A binder at this site has to satisfy oily and charged side chains that lie close together. The target, bacterial ribose 5-phosphate isomerase B, presents a helix and neighbouring strands and loops on which leucine, isoleucine and methionine mingle with lysine, arginine and acidic residues. Covering the hydrocarbon is generally favorable, but any polar group covered along with it gives up water and needs a partner in return.

Target sequence: MIISIGSDHAGFKHKEEIKEILNKMGHKVLDMGTDNNDSCDYSVFAIKVAENVAMRLSDRGVLVCNTGIGMSIAANKVKGCYAALVRNNKDAFVSRHHNNSNIICFGAERNNPDEIKQMLEIWLNEEFDKGRHERRINLIKSYENNHFIGGSDE

Starting binder, a 93-residue minibinder: DDSDDEFVENYQKGLKEADKLSKEEFREKFKEYLEIAKEIYEKYKKNGKKSLSKKDKNKILYLTGLHVNFMFEIIDGLDEFYEIIEGLRDVLR

Backbone model:
Amino acid sequence: MIISIGSDHAGFKHKEEIKEILNKMGHKVLDMGTDNNDSCDYSVFAIKVAENVAMRLSDRGVLVCNTGIGMSIAANKVKGCYAALVRNNKDAFVSRHHNNSNIICFGAERNNPDEIKQMLEIWLNEEFDKGRHERRINLIKSYENNHFIGGSDE
Amino acid sequence: DDSDDEFVENYQKGLKEADKLSKEEFREKFKEYLEIAKEIYEKYKKNGKKSLSKKDKNKILYLTGLHVNFMFEIIDGLDEFYEIIEGLRDVLR
């Protein structure tokens, strides 16, 4: 797959290790930044990654900040992105099977790279179950398409 | 896949070139970028995806990568550029 990855300064070291993990799995990685440990705004990188996923320039996105919470909030503002904040293997599994997540968010303070590798192995190989879960996701898609009040051009 | 490798290469080339541009330099050049994108999109709309050469596709991928560092800028025609990329997505990958 082609996977976009982003982090703020708190997630920078994790992002660099995750890039190596993904490359060893045979994925192509688009690194959207940040490039160093200097303080930066997580929302910039969350939106860059989410836009790539929404436009289908990448198949999936990976985002890391200190807790992962801000990355999830920002990425979910982009229409067509379903970002899941995960802390463990069960979250990674359920976010695929039930929620059809196309972006995964980690907290650098919450998980080390070995834990993240295991979660990525699950998240990148598990399929969406559909059925009642598809109906529920389609309600979100319908709202985004028909009731988006915050955008002047949508 | 070879198409994915070429996609990544052209997109990243645009990203790297953008690192060399100031906001002002990008603004000055963006009208030209937008006209190139419009020309390619008009070919696609009129004649379908077979009308787009490999050079056309690589150029759009390059421009897509180039714009990313400036997505938060207030630039005339940037919304139109996003519409063009969206309209071309099925031929870029």

The structures are computed, and the outcomes are predictions of interface quality that no experiment has tested. Each mutant carries one replacement in the binder and is compared with the reference, the best design up to that point.

At the outset, the binder's helix 1 lies across target I2, K28, L30 and M32. Helix 3 and the loop after it meet the target helix around V44, I47, K48 and E51, while helix 4 and the binder's tail reach target M55, R56 and D59.

The predicted verdict on F7W is reduced binding. In helix 1, F7 rests against target I2 and L57. Tryptophan keeps both and also reaches target L30, while binder R93 picks up contacts with the target's L57 and R56 backbone. These additions do not explain the loss, though the larger ring may fit less comfortably. Touching more residues need not make a better interface.

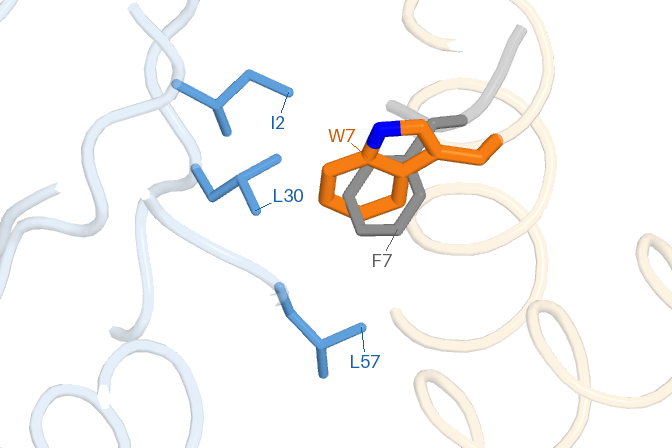
F7W beside target I2, L30 and L57, with the old side chain in gray, the new one in orange and target residues in blue. Here and below, any dashes link polar atoms that lie close in one sampled model; the text follows the consensus of the predictions, so the two can differ.

If V68S were made, predicted binding would probably be untouched. The helix 3 valine leans on target M32 and K48, which the smaller, polar serine only grazes. Elsewhere, binder Q12 leaves target L30 and binder Y82 meets target E51. The valine's packing seems to contribute little, so the reference keeps it only by default.

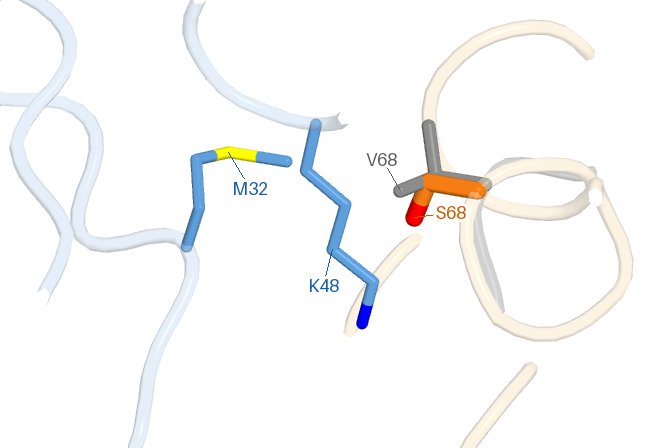
V68S with target M32 and K48.

Flagging D4L: probably indistinguishable from the reference in predicted binding. Aspartate and leucine both lie against target I2 at the start of helix 1, and binder Y82 again gains target E51. Leucine looks the more natural partner for an isoleucine, but this position may be too exposed for that to matter.

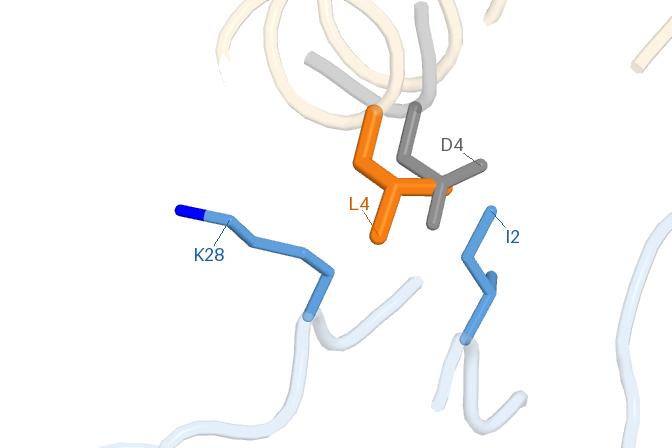
D4L with target I2 and K28.

The verdict on E86Y is improved binding in the prediction. The glutamate in helix 4 has no lasting partner, whereas tyrosine settles against target A54, K79 and G150. A broad ring can cover small residues and the hydrocarbon stem of a lysine, which plausibly extends the interface. Binder R89 also gains a salt bridge to target D153, and binder Y11 and Y82 reach target L57 and E51, respectively. This mutant becomes the reference, and Y86 is carried forward.

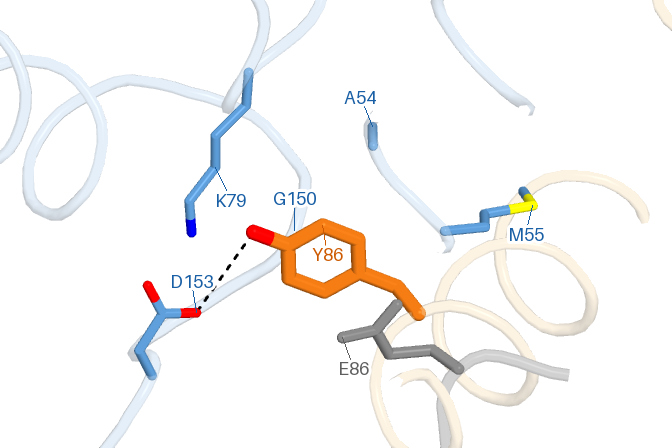
E86Y with target A54, M55, K79, G150 and D153.

If V8A were made, the model expects binding to be compromised. V8, in helix 1, sits against I2 and L30 on the target's strands. Alanine loses both and touches target K28 instead. A lone methyl group is probably too small to cover this hydrophobic patch, and a new contact between binder R93 and target L57 does not make up for it.

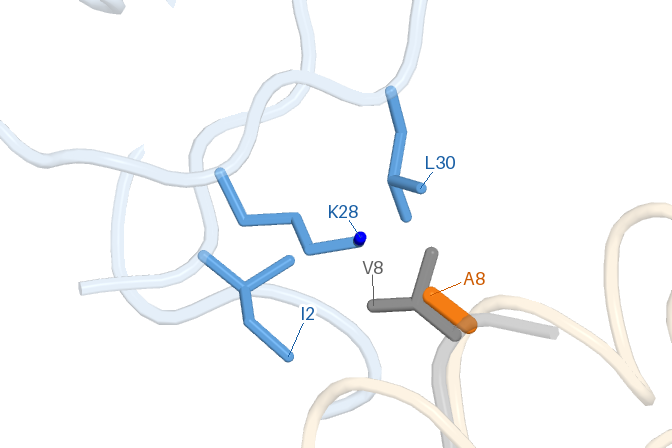
V8A with target I2, K28 and L30.

Flagging M71A: predicted to be looser than the reference. From the loop after helix 3, methionine stretches along target K48 and E51, while alanine scarcely reaches E51. Charged residues have nonpolar stems, and shortening the methionine likely leaves that surface uncovered.

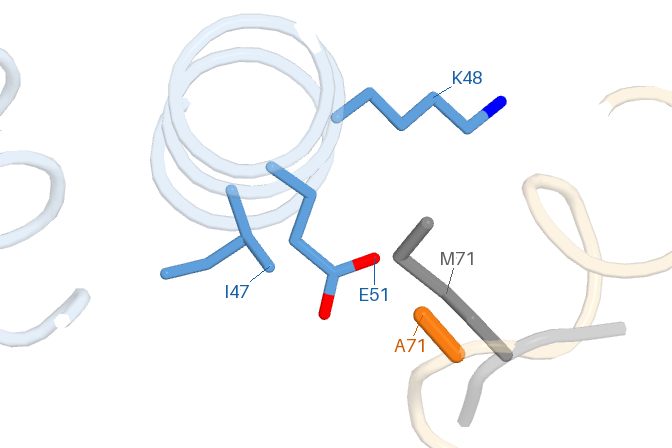
M71A with target I47, K48 and E51.

For T64Q, the computed verdict is improved binding. The helix 3 threonine only skims target M55 and L57, and glutamine is just as lightly engaged with N52 and M55. Nearby, binder H67 gains a hydrogen bond to target E51, while binder Y11 loses target L30. The benefit may be indirect, since glutamine's own contacts do not explain it. The reference now carries T64Q/E86Y.

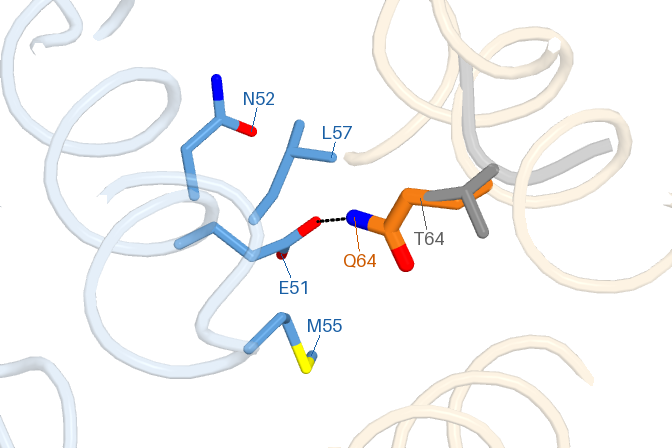
T64Q with target E51, N52, M55 and L57.

If D5E were made, modelled binding would probably stay as it is. In helix 1, either acid lies against target K28 and forms a salt bridge with it. The flexible lysine can presumably accommodate the extra methylene, and D5 stays.

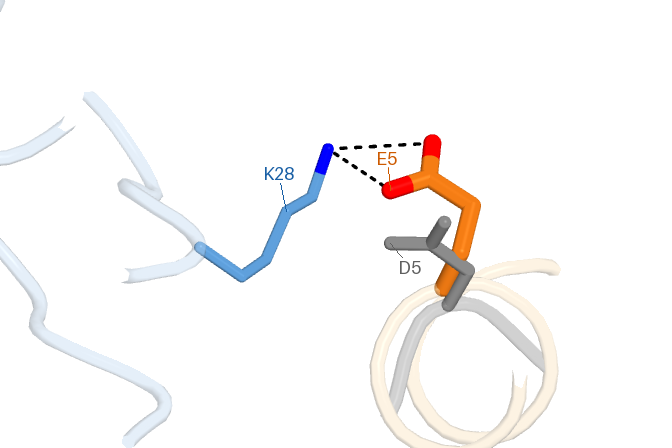
D5E with target K28.

Flagging D90R: predicted to be far looser than the reference. In the binder's tail, D90 forms a salt bridge with target R56. Arginine still touches R56, but now sets one positive charge beside another. It finds a salt bridge to target D153, while binder H67 loses its hydrogen bond to target E51. Turning attraction into repulsion at R56, with binder R89 already close by, is the likely cost.

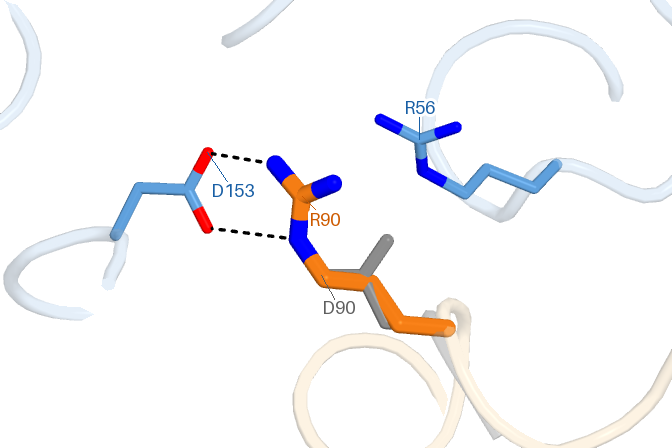
D90R with target R56 and D153.

The predicted verdict on Y11D is greatly reduced binding. This helix 1 tyrosine does double duty, hydrogen bonding to target N52 and resting on target L57. Aspartate does neither and lies against target L30, an unfavorable neighbour for a charge. Binder Q64 takes over the N52 and L57 contacts, binder L15 reaches target M32, and binder Y86 slips off target K79. Evidently Q64 cannot stand in for the tyrosine, perhaps because the ring's bulk matters too.

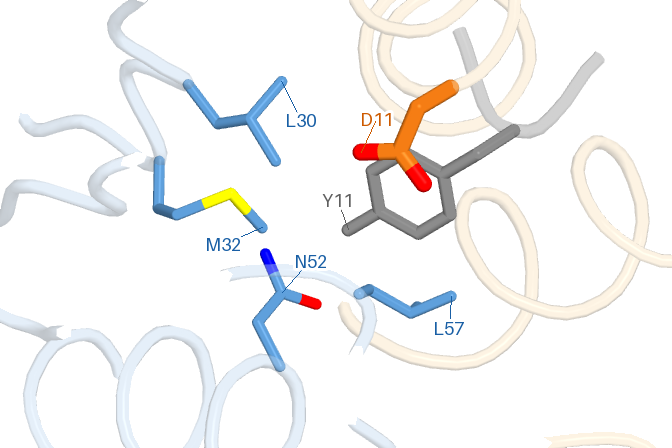
Y11D with target L30, M32, N52 and L57.

If R89Q were made, predicted binding would be about the same. R89, in helix 4, lies on target M55 and R56, close to the latter's positive charge. Glutamine removes that repulsion, keeps M55 and hydrogen bonds to its backbone. Other contacts shuffle: binder Y11 and Q12 gain some, while V8, H67 and V68 lose some. Gains and losses may cancel, and the positive charge appears dispensable. The reference keeps R89.

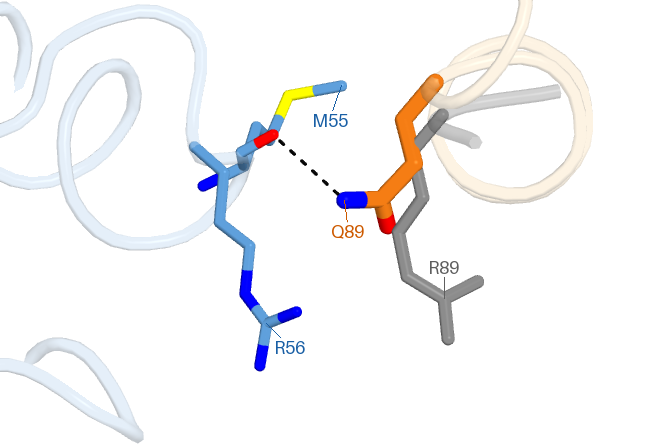
R89Q with target M55 and R56, the old binder laid onto the new pose.

Flagging R89I: expected to bind far more loosely than the reference. Isoleucine keeps the arginine's contacts with target M55 and R56 and adds L57, which looks attractive locally. However, binder V8 leaves target I2, Y11 trades target L57 for L30, and binder D19 comes near the like-charged target D35. A branched, nonpolar side chain here may disturb the seating of distant helix 1.

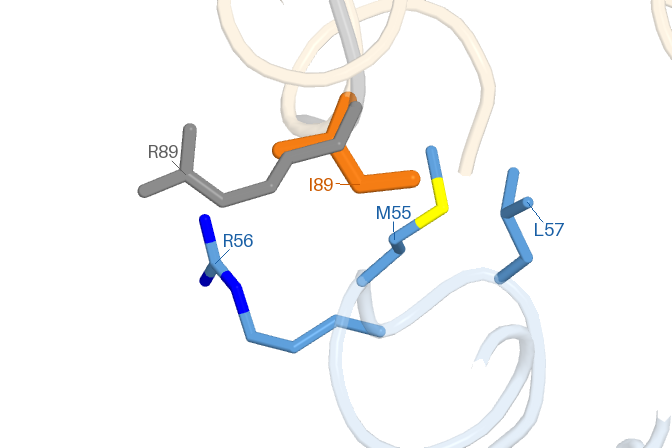
R89I with target M55, R56 and L57, the old binder laid onto the new pose.

On R89D, the computed verdict is much weaker binding. An acid might seem a good match for target R56, but aspartate touches it without forming a salt bridge and gives up the arginine's contact with target M55. Binder V8 also shifts from target I2 to K28. Aspartate is probably too short to cover M55, and its charge may sit poorly with target D153 in the vicinity.

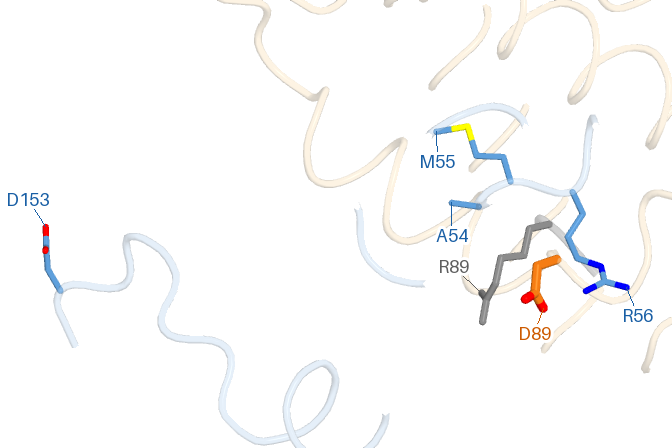
R89D with target A54, M55, R56 and D153.

If R89F were made, binding would be severely compromised, according to the prediction. Like arginine, phenylalanine touches target M55 and R56. But binder Y86, one helical turn away, loses target A54 and K79, and binder H67 loses its bond to target E51 as Y82 gains one. The rigid ring may crowd the tyrosine out of place.

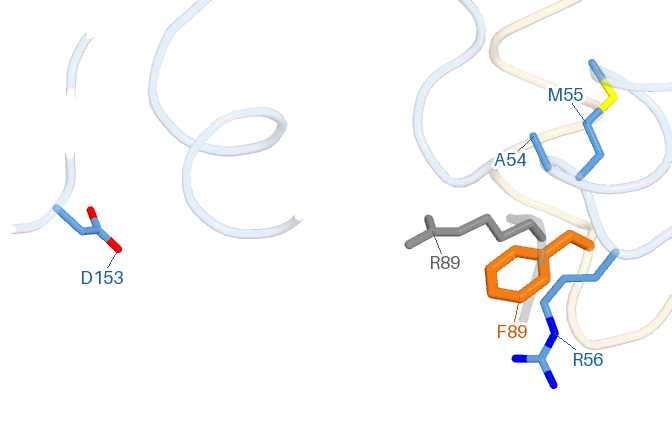
R89F with target A54, M55, R56 and D153.

Flagging R89Y: predicted to be much looser than the reference. Tyrosine also preserves the contacts with target M55 and R56, and binder Y86 again loses target K79, so adding a hydroxyl does not rescue the ring. Taken together, these replacements suggest that position 89 suits a long, flexible side chain with a polar tip, as arginine and glutamine both are.

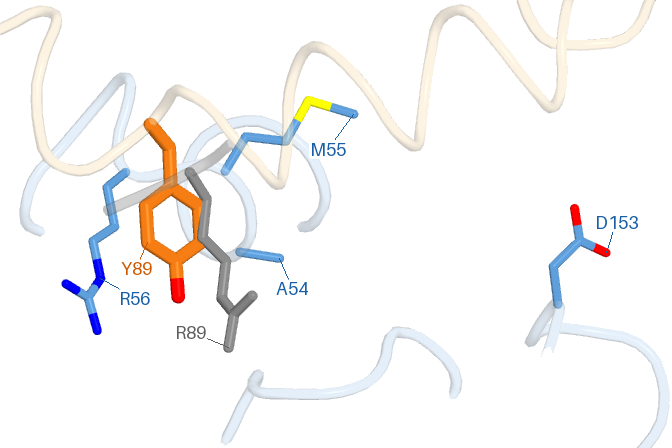
R89Y with target A54, M55, R56 and D153.

The modelled verdict on M71V is reduced binding. In the current reference, this loop methionine spans target I47, K48 and E51. Valine retains only E51, and binder H67 loses its hydrogen bond to that residue. Read alongside the alanine mutant, this suggests that being hydrophobic is not enough and that the position needs reach.

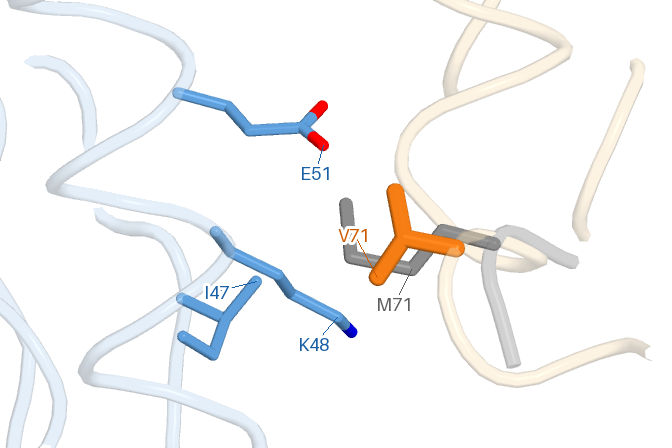
M71V with target I47, K48 and E51.

If Q64R were made, predicted binding would probably be unchanged. Where the helix 3 glutamine just brushes target N52 and M55, arginine forms a salt bridge with E51, hydrogen bonds to N52 and lies on L57. Meanwhile, binder H67 loses target E51, Y11 loses target L57 and Y86 loses target A54. Arginine seems partly to take over its neighbours' partners, leaving no net gain, and Q64 stays.

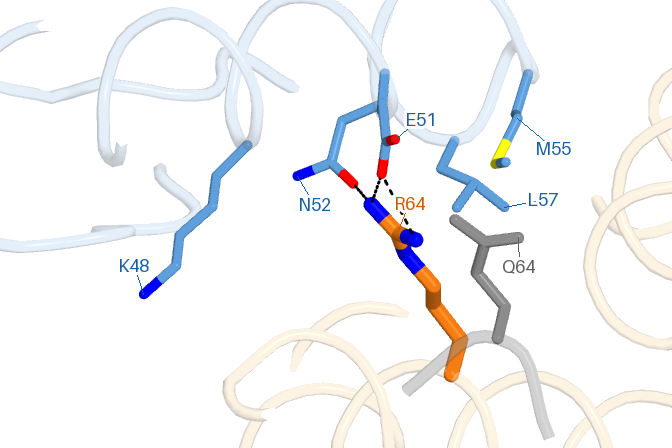
Q64R with target K48, E51, N52, M55 and L57.

The best design overall is therefore T64Q/E86Y. Its interface is modelled with confidence, and it is predicted to bind far better than the starting binder.

Final binder: DDSDDEFVENYQKGLKEADKLSKEEFREKFKEYLEIAKEIYEKYKKNGKKSLSKKDKNKILYLQGLHVNFMFEIIDGLDEFYEIIYGLRDVLR

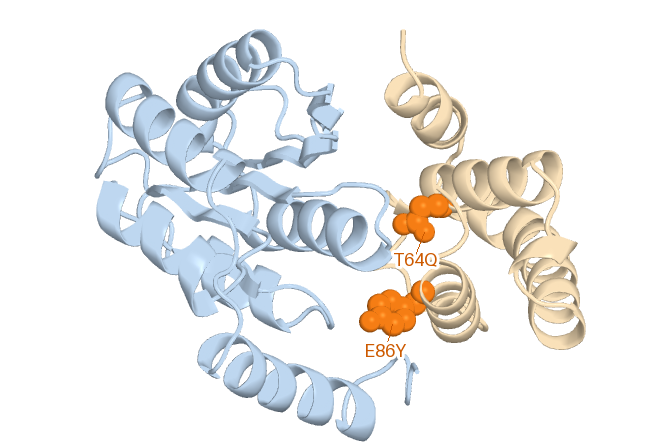
The final complex, with the target in pale blue, the binder in pale orange and the side chains that differ from the start as orange spheres.

For this target, the predictions favor well-fitted hydrophobic cover with polar partners around it. In the binder's helix 1, they favor phenylalanine at 7 and valine at 8 over target I2, L30 and L57, and a tyrosine at 11 that both rests on L57 and hydrogen bonds to target N52. Binder position 71 wants methionine's reach across target I47, K48 and E51, and 86 benefits from a tyrosine against target A54, M55 and K79. Near target R56, the preference is for an acid at binder position 90 and a flexible arginine or glutamine at 89. Glutamine is favored over threonine at 64, with arginine doing about as well.

Binder positions 4, 5 and 68 tolerate the replacement tried at each. Binder F72, Y82 and R93 also sit in the interface, but their importance is untested. The predictions argue against enlarging binder position 7 to tryptophan, shortening 8 or 71, placing aspartate at 11, reversing the charge at 90, and putting isoleucine, aspartate or an aromatic ring at 89.